# Nanobody against a bacterial cytoplasmic protein: the interface, residue by residue

Target, a cytoplasmic protein from bacteria (possibly one domain of it): MKQKLLFLVFTDDACRQNHAFMYALECHALGHKVRLILEGPATACLNRLAEGGNFSQLFKRAKDSGLLEGACKTASGGCSTNEKDRDVAKIAGKEGLRLISDLDGHAGIGRFVESGYQIMIF
Starting nanobody (VHH): QVQLQESGGGLVQAGGSLRLSCAASGTITRLYPMGWYRQAPGKEREFVATIVWAGNTNYADSVKGRFTISRDNAKNTVYLQMNSLKPEDTAVYYCAVLRIISMSPSGSYDYWGQGTQVTVSS

Modelled complex:
């Protein structure tokens, strides 16, 4: 039975971030409708893209599969004047990753709940 | 251990159509999406379309509405129907089997075909 799944990634732990992407990709490959949002400390995972390796590959697959809904704008520093905070927002822009701000600057999940998504929080 | 053979490329006038095929030999787990990528002269290889075993698809914005990816699971074959072709679609088109479950930092994991040339004349 096909499901609708929103993967909400908060953790700054690299292993849990990798697994969130792996499960999102697995569920997508099985035919489920999958979306993924980066929130809070997890937005800093974008700094790891320059390193290459397993996370970069997982991220690229999620991007090419159309799973990346976006990242929280506030958590990514998109509204900040601090240059260090804006590094994550710059990487998101380079990758074409949407900065979501529909909940007072944060990424809301209400539209997914109303659309029948199950929320998977990491 | 997976070999990919593309076919169906050629020269076509702008506004025309082509259908690319990619036959896979060897064992492909249903967890690995198949897809099309393309590389124009002097440019990096770019994403075109993906399809999973269950039939879910994703497209690059530049081809949405004009290109359709499909697959025949019994034949291990993926197709790309390209309509309303433009000169900027001129590229070598590569078929790929894309891994989603590799965590090896040293591994090279995707399978790529040799490519088929598509040339769209004005």

Numbering runs sequentially along each chain. Everything here is computed, not measured: structures were predicted, and binding was judged from those models and the scores of their interfaces.

## The site

The nanobody sat on two stretches of the target, M22 to H32 and N54 to G66, mostly helical with short loops. The target offered a nonpolar patch (M22, L25, A29, L30), a positive charge at R61 and a negative one at D64.

In the starting model, binder L31 in CDR1 lay against target L30, and V52 in CDR2 covered H28 and A29. Binder N56 and N58 hydrogen-bonded to the target backbone at G31 and D64. Framework Y37 and F47 sat against D64. In CDR3, I100 and I101 covered L25 and M22, L98 lay against R61, and D110 formed a salt bridge with R61.

Each candidate below carried replacements made on the incumbent, the best design so far.

## CDR3 along the target helices

The first candidate, L98E + Y109F, showed a large predicted loss, and the starting design stayed the incumbent. Binder L98 had lain against target R61, while Y109 had only brushed Q57. The new model was too uncertain to show what replaced those contacts. A charged side chain may suit L98's nonpolar role poorly, even with R61's opposite charge nearby.

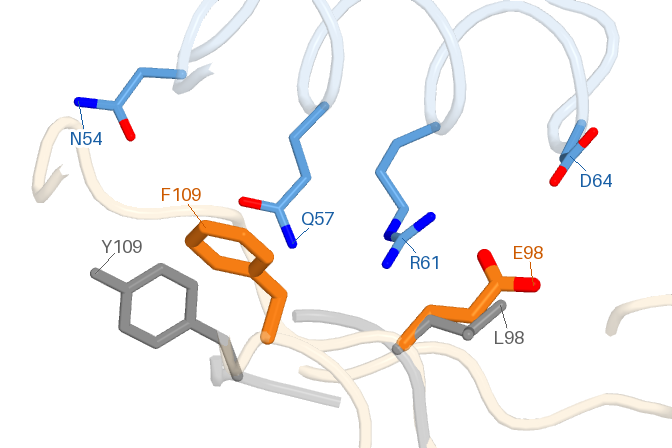
Close-up of L98E and Y109F laid onto the earlier design's pose, with the old side chains gray, the new ones orange and target residues N54, Q57, R61 and D64 blue. Here and below, any dashes link polar atoms that lie close in one sampled model; the discussion ignores those that don't recur across predictions.

L98V + I100P was predicted to bind far more weakly, so the incumbent was kept. Binder I100 had covered target L25, and L98 had lain against R61. No dependable pose came back. Both new side chains are smaller than the old, and proline also restricts the backbone, so lost packing is a plausible cause.

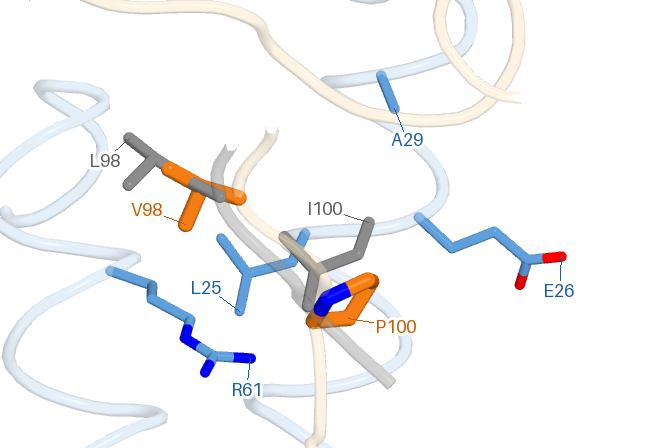
Close-up of L98V and I100P near target residues L25, E26, A29 and R61.

With S104H + Y109D, the result was a plain predicted loss, and the incumbent stood. Binder S104 had grazed target N54 and Y109 had grazed Q57; neither new side chain held a steady contact. Binder S102 gained a hydrogen bond from its backbone to N54, which apparently did not compensate.

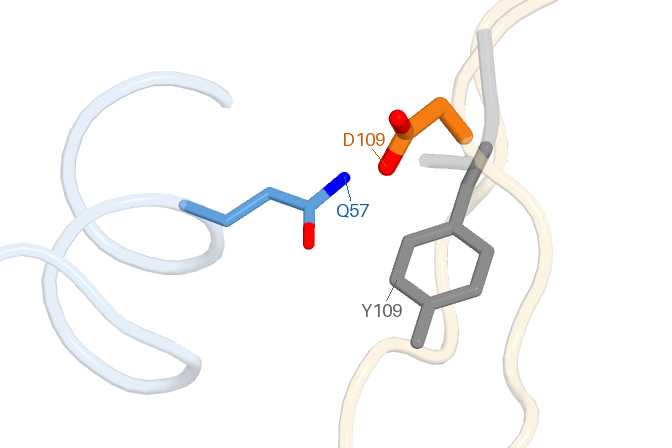
Close-up of Y109D near target residue Q57.

I100Q + S104Y brought another large predicted loss, leaving the incumbent in place. I100 was the binder's contact with target L25, whereas S104 touched N54 only lightly. The pose became unreliable. Glutamine is polar, which probably suits a nonpolar neighbor like L25 less well, though tyrosine at 104 may have contributed.

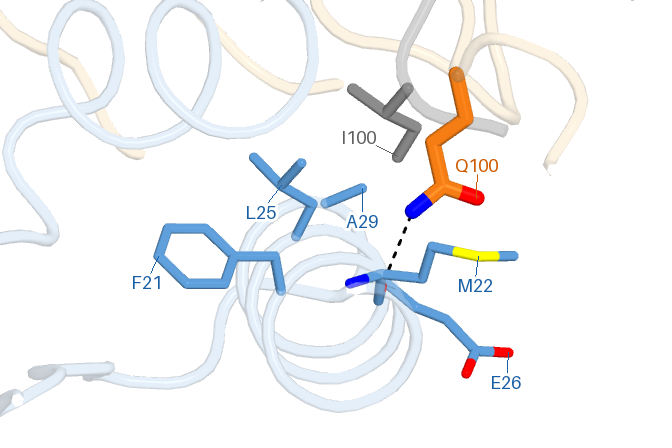
Close-up of I100Q near target residues F21, M22, L25, E26 and A29.

## CDR1, and the ends of CDR3 at R61

L31W + D110Q was predicted to bind far more weakly, and the incumbent did not change. Binder L31 had lain against target L30, and D110 had formed the salt bridge with R61. The new pose could not be trusted. Glutamine carries no charge, so it could not have kept that salt bridge; the much bulkier tryptophan may also have fitted badly.

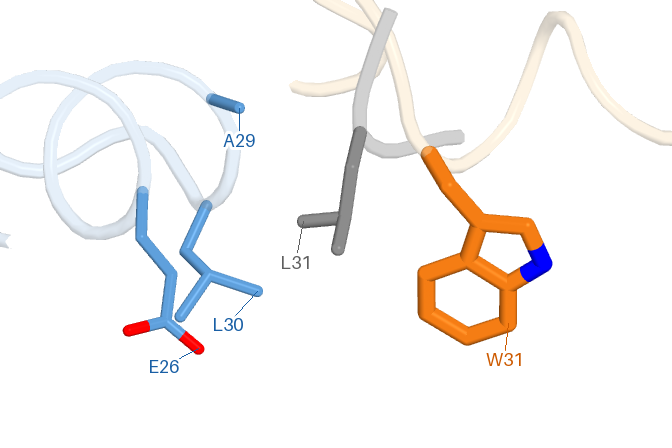
Close-up of L31W near target residues E26, A29 and L30.

For T57A + R99S, predicted binding was about level with the incumbent, which was retained. Binder T57 had no steady contact with the target, and R99 held R61 through its backbone, a bond that serine preserved. That probably explains the tolerance. Binder T50 also gained a hydrogen bond to the backbone of D64 and packed against that residue, without a visible benefit.

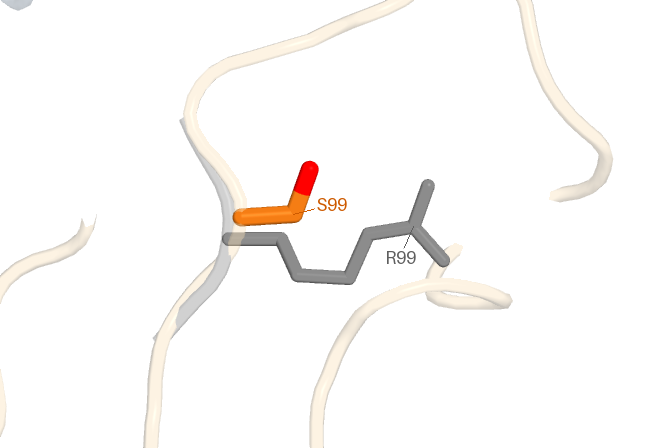
Close-up of R99S, where no target residue is close enough to be drawn.

L98R + S102G gave a large predicted loss, and the incumbent remained. L98 had lain against target R61, and S102 had lightly touched N54 and Q57. No reliable pose emerged. Arginine would place one positive charge near another, a likely source of repulsion.

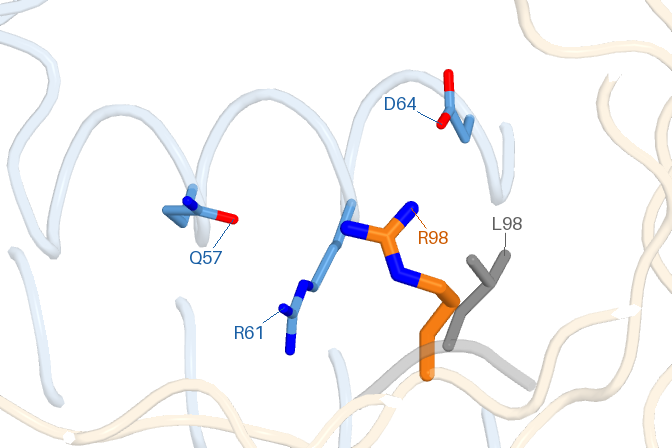
Close-up of L98R near target residues Q57, R61 and D64.

## CDR2 beside D64 and L30

T50V + S102Y was also predicted to bind far more weakly, so the incumbent carried on. In that design, binder T50 made slight contact with target D64 and S65, and S102 with N54 and Q57. The model lost confidence in the pose. Valine lacks threonine's hydroxyl, which may matter beside polar residues, but the pair cannot be separated here.

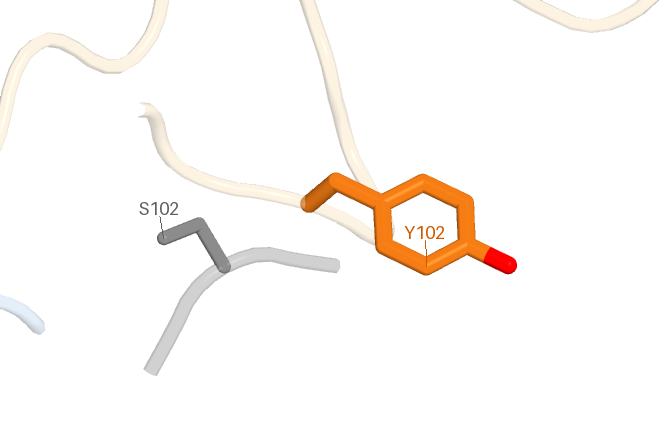
Close-up of S102Y laid onto the earlier design's pose, where no target residue is close enough to be drawn.

T50Y + A54F suffered a large predicted loss; the incumbent was unchanged. Binder T50 had brushed target D64 and S65, while A54 had brushed K2, A29, L30 and G31. With the pose unclear, the simplest inference is size: both positions received a much larger aromatic side chain.

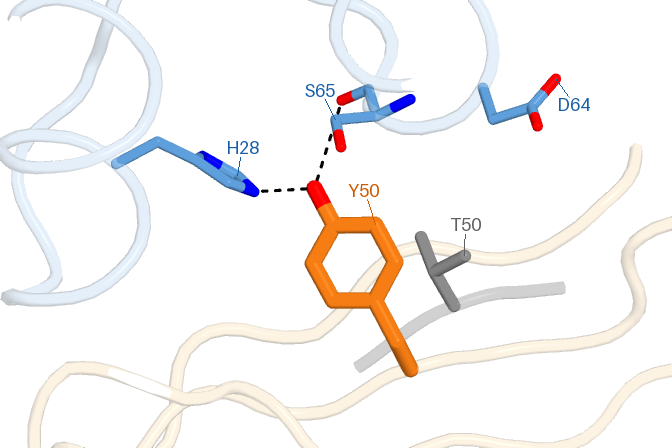
Close-up of T50Y near target residues H28, D64 and S65.

R30M + L98R was predicted to bind far more weakly, and the incumbent held its place. Binder R30 had made only slight contact with target A29, and L98 had lain against R61. The pose was again unreliable. As in the earlier candidate with L98R, like charges at 98 and R61 offer a plausible reason.

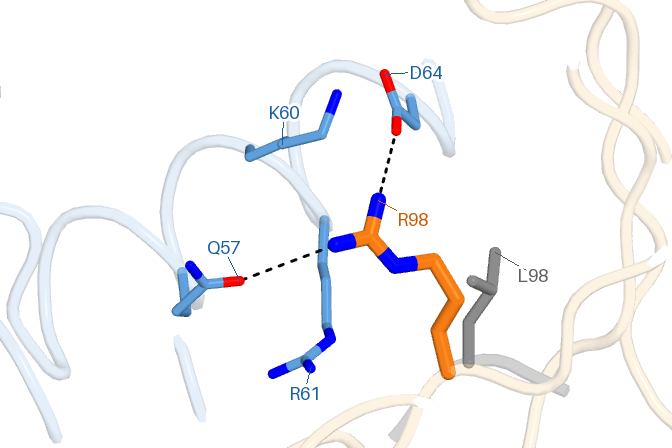
Close-up of L98R near target residues Q57, K60, R61 and D64.

## M22, N54 and the loop at G31

P33L + M103I gave a plain predicted gain and became the new incumbent. Neither old side chain had a steady contact. Binder I103 now packed against target M22 and hydrogen-bonded to N54 through its backbone, while L33 lightly touched R61 and S65. Elsewhere, N56 added a hydrogen bond to the backbone of H32, T50 added one to that of D64, and N58 packed on D64. The added contacts, including nonpolar packing on M22, may account for the gain, but the two replacements were not tested apart.

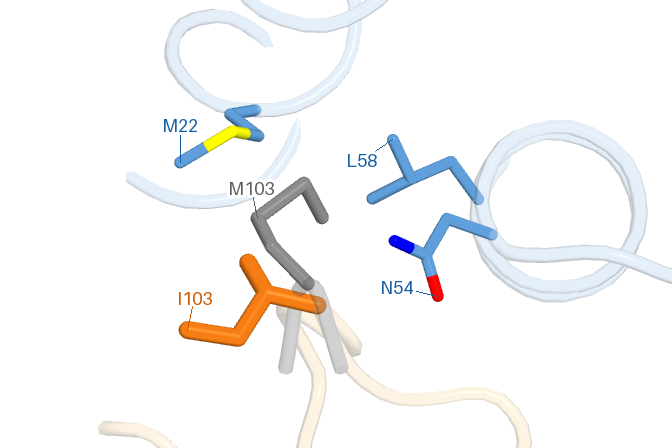
Close-up of M103I near target residues M22, N54 and L58.

On this new incumbent, V52P + S104I left predicted binding about the same, and the candidate was not carried forward. P52 still covered target H28 and A29, and I104 grazed N54 and Q57 just as serine had. Binder N56 lost its contacts with G31 and H32, while L31 packed on L30 and L33 on A29. Those changes may have offset one another.

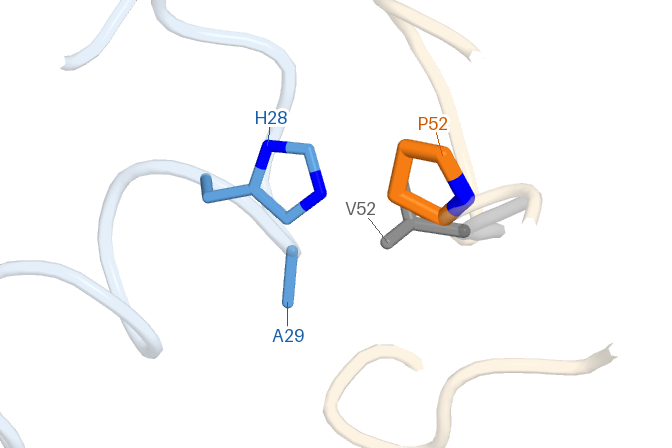
Close-up of V52P near target residues H28 and A29.

N56L + I100Q produced a large predicted loss, and the incumbent stayed. Binder N56 had hydrogen-bonded to the backbone of target G31 and H32, and I100 had covered L25 and A29. No trustworthy pose remained. Leucine cannot form side-chain hydrogen bonds, and glutamine is polar where isoleucine had met nonpolar neighbors, so either could have hurt.

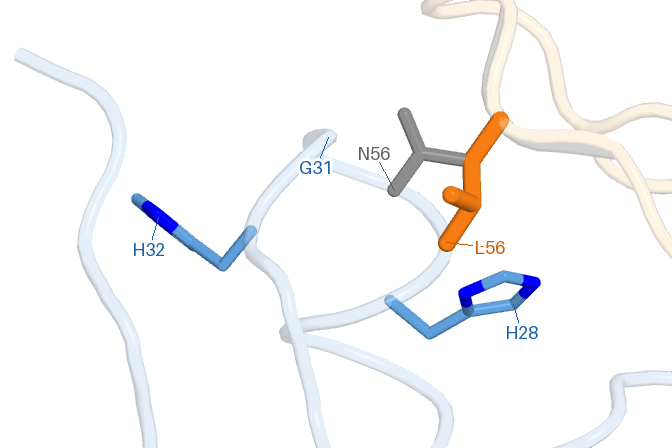
Close-up of N56L laid onto the earlier design's pose, near target residues H28, G31 and H32.

## The edge of CDR2 and the tip of CDR3

W53A + R99N was predicted to bind more tightly, a plain gain, and took over as the incumbent. Binder W53 had only grazed target A29, and A53 made no steady contact. N99 kept the backbone hydrogen bond to R61. The contacts show why little was lost, but not why the prediction improved.

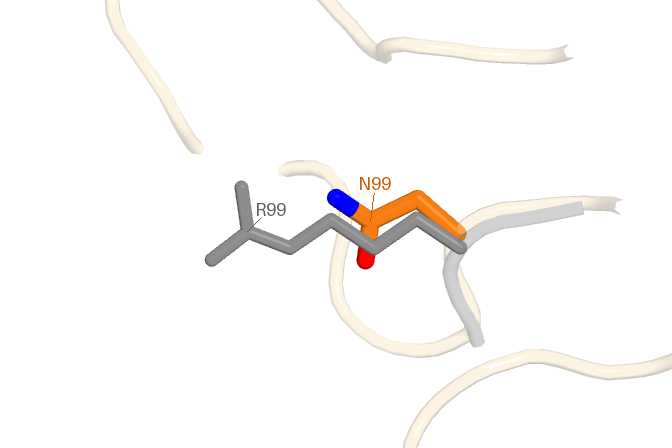
Close-up of R99N, where no target residue is close enough to be drawn.

T50N + S104L showed a plain predicted loss against this incumbent, which was kept. N50 retained the hydrogen bond to the backbone of target D64 but no longer packed on that residue, and L104 touched N54 as lightly as serine had. The lost packing is the likelier explanation.

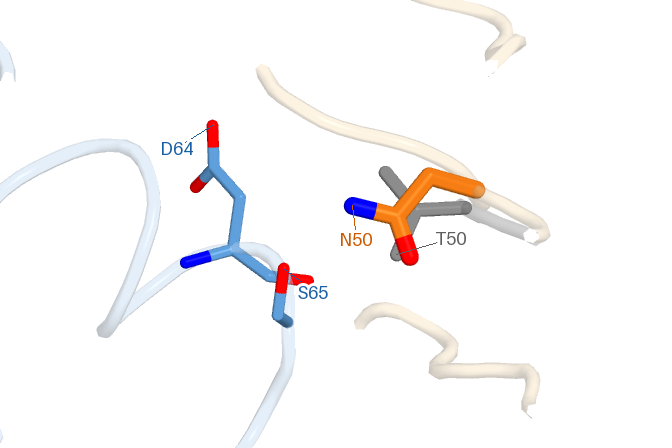
Close-up of T50N near target residues D64 and S65.

L98I + S102Y was predicted to bind about as well as the incumbent, which stayed. I98 still lay against target R61, as a similar nonpolar side chain might. Y102 exchanged serine's hydrogen bond with Q57 for one with N54, and packed on N54 and L58.

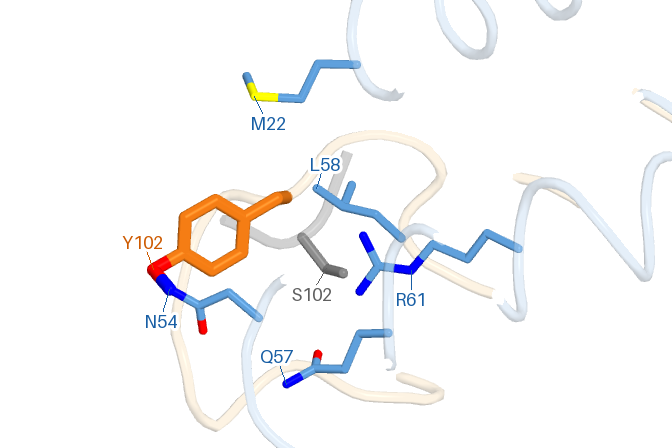
Close-up of S102Y near target residues M22, N54, Q57, L58 and R61.

T50I + D110S met a large predicted loss, so the incumbent remained. Binder T50 had bonded to the backbone of target D64 and packed there; D110 had held R61 by a salt bridge. The pose was no longer dependable. Isoleucine cannot make the side-chain hydrogen bond, and serine has no charge for the salt bridge.

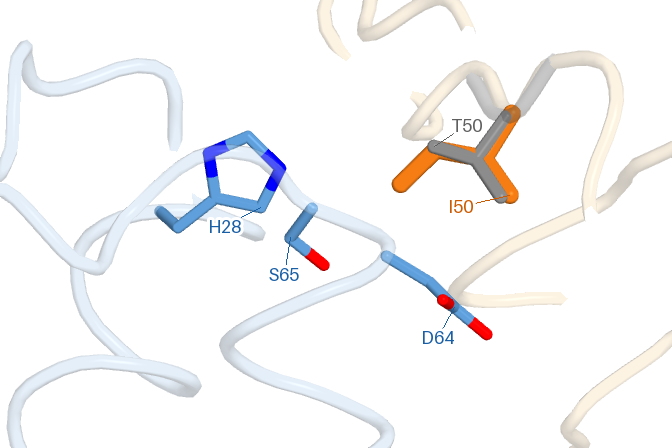
Close-up of T50I laid onto the earlier design's pose, near target residues H28, D64 and S65.

L98M + S102L left predicted binding essentially unchanged, and the incumbent was kept. M98 touched target R61 only lightly, and L102 gave up serine's hydrogen bond with Q57 but made one to R61 through its backbone. That exchange may have balanced the books.

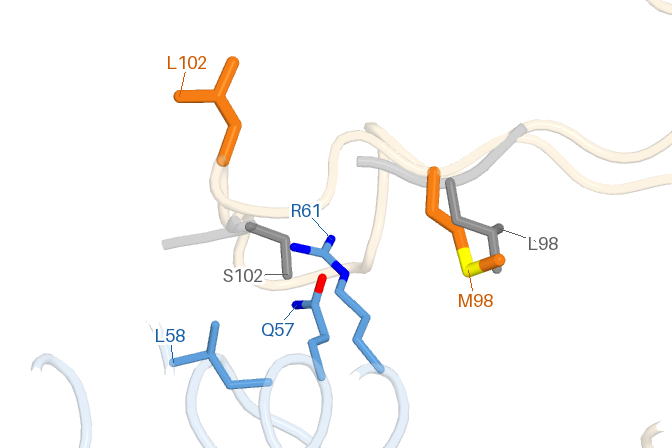
Close-up of L98M and S102L near target residues Q57, L58 and R61.

## The complete design

The overall best was the incumbent carrying P33L + M103I + W53A + R99N, with a large predicted gain over the starting design.

Final nanobody: QVQLQESGGGLVQAGGSLRLSCAASGTITRLYLMGWYRQAPGKEREFVATIVAAGNTNYADSVKGRFTISRDNAKNTVYLQMNSLKPEDTAVYYCAVLNIISISPSGSYDYWGQGTQVTVSS

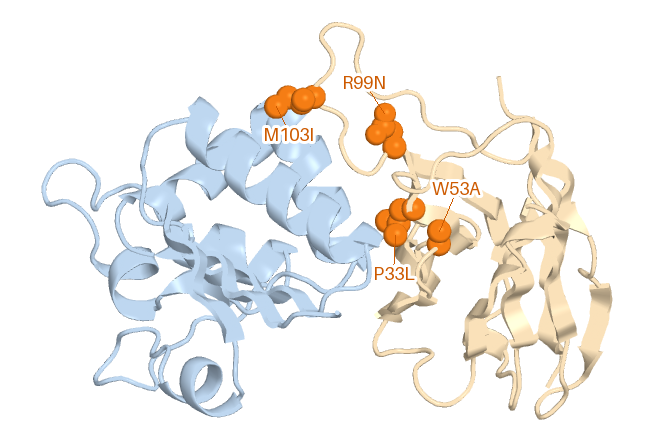
The whole final complex, with the target pale blue, the binder pale orange and the side chains that differ from the start shown as orange spheres.

## What this target wants from a binder

The predictions favor a nonpolar center flanked by specific polar contacts. Binder I100 and I101 cover target L25 and M22. Proline or glutamine at 100 always accompanied a large predicted loss, though never alone. Position 98, against R61, accepted leucine, isoleucine or methionine; glutamate and arginine fared badly in every pairing, and valine did too, alongside I100P.

Target R61 also calls for a negative charge. Both neutral replacements of D110 came with large losses, but each had a partner that may share the blame. Position 99 bonds to R61 through its backbone, so its side chain looks freer: serine and asparagine both kept the bond.

Near D64, position 50 favors threonine, small and able to hydrogen-bond. Valine, isoleucine and tyrosine coincided with large losses, asparagine with a lesser one. N58 bonds to the backbone of D64, and N56 serves the G31 and H32 loop; leucine at 56 is best avoided, with the caveat that I100Q came with it.

Position 52 tolerated proline as well as valine over A29. Isoleucine at 103 is favored near M22 and N54, although its gain arrived together with P33L. Large aromatics at 31, 50 and 54 look risky, yet tyrosine at 102 was tolerated in one pairing, so bulk has to be judged position by position.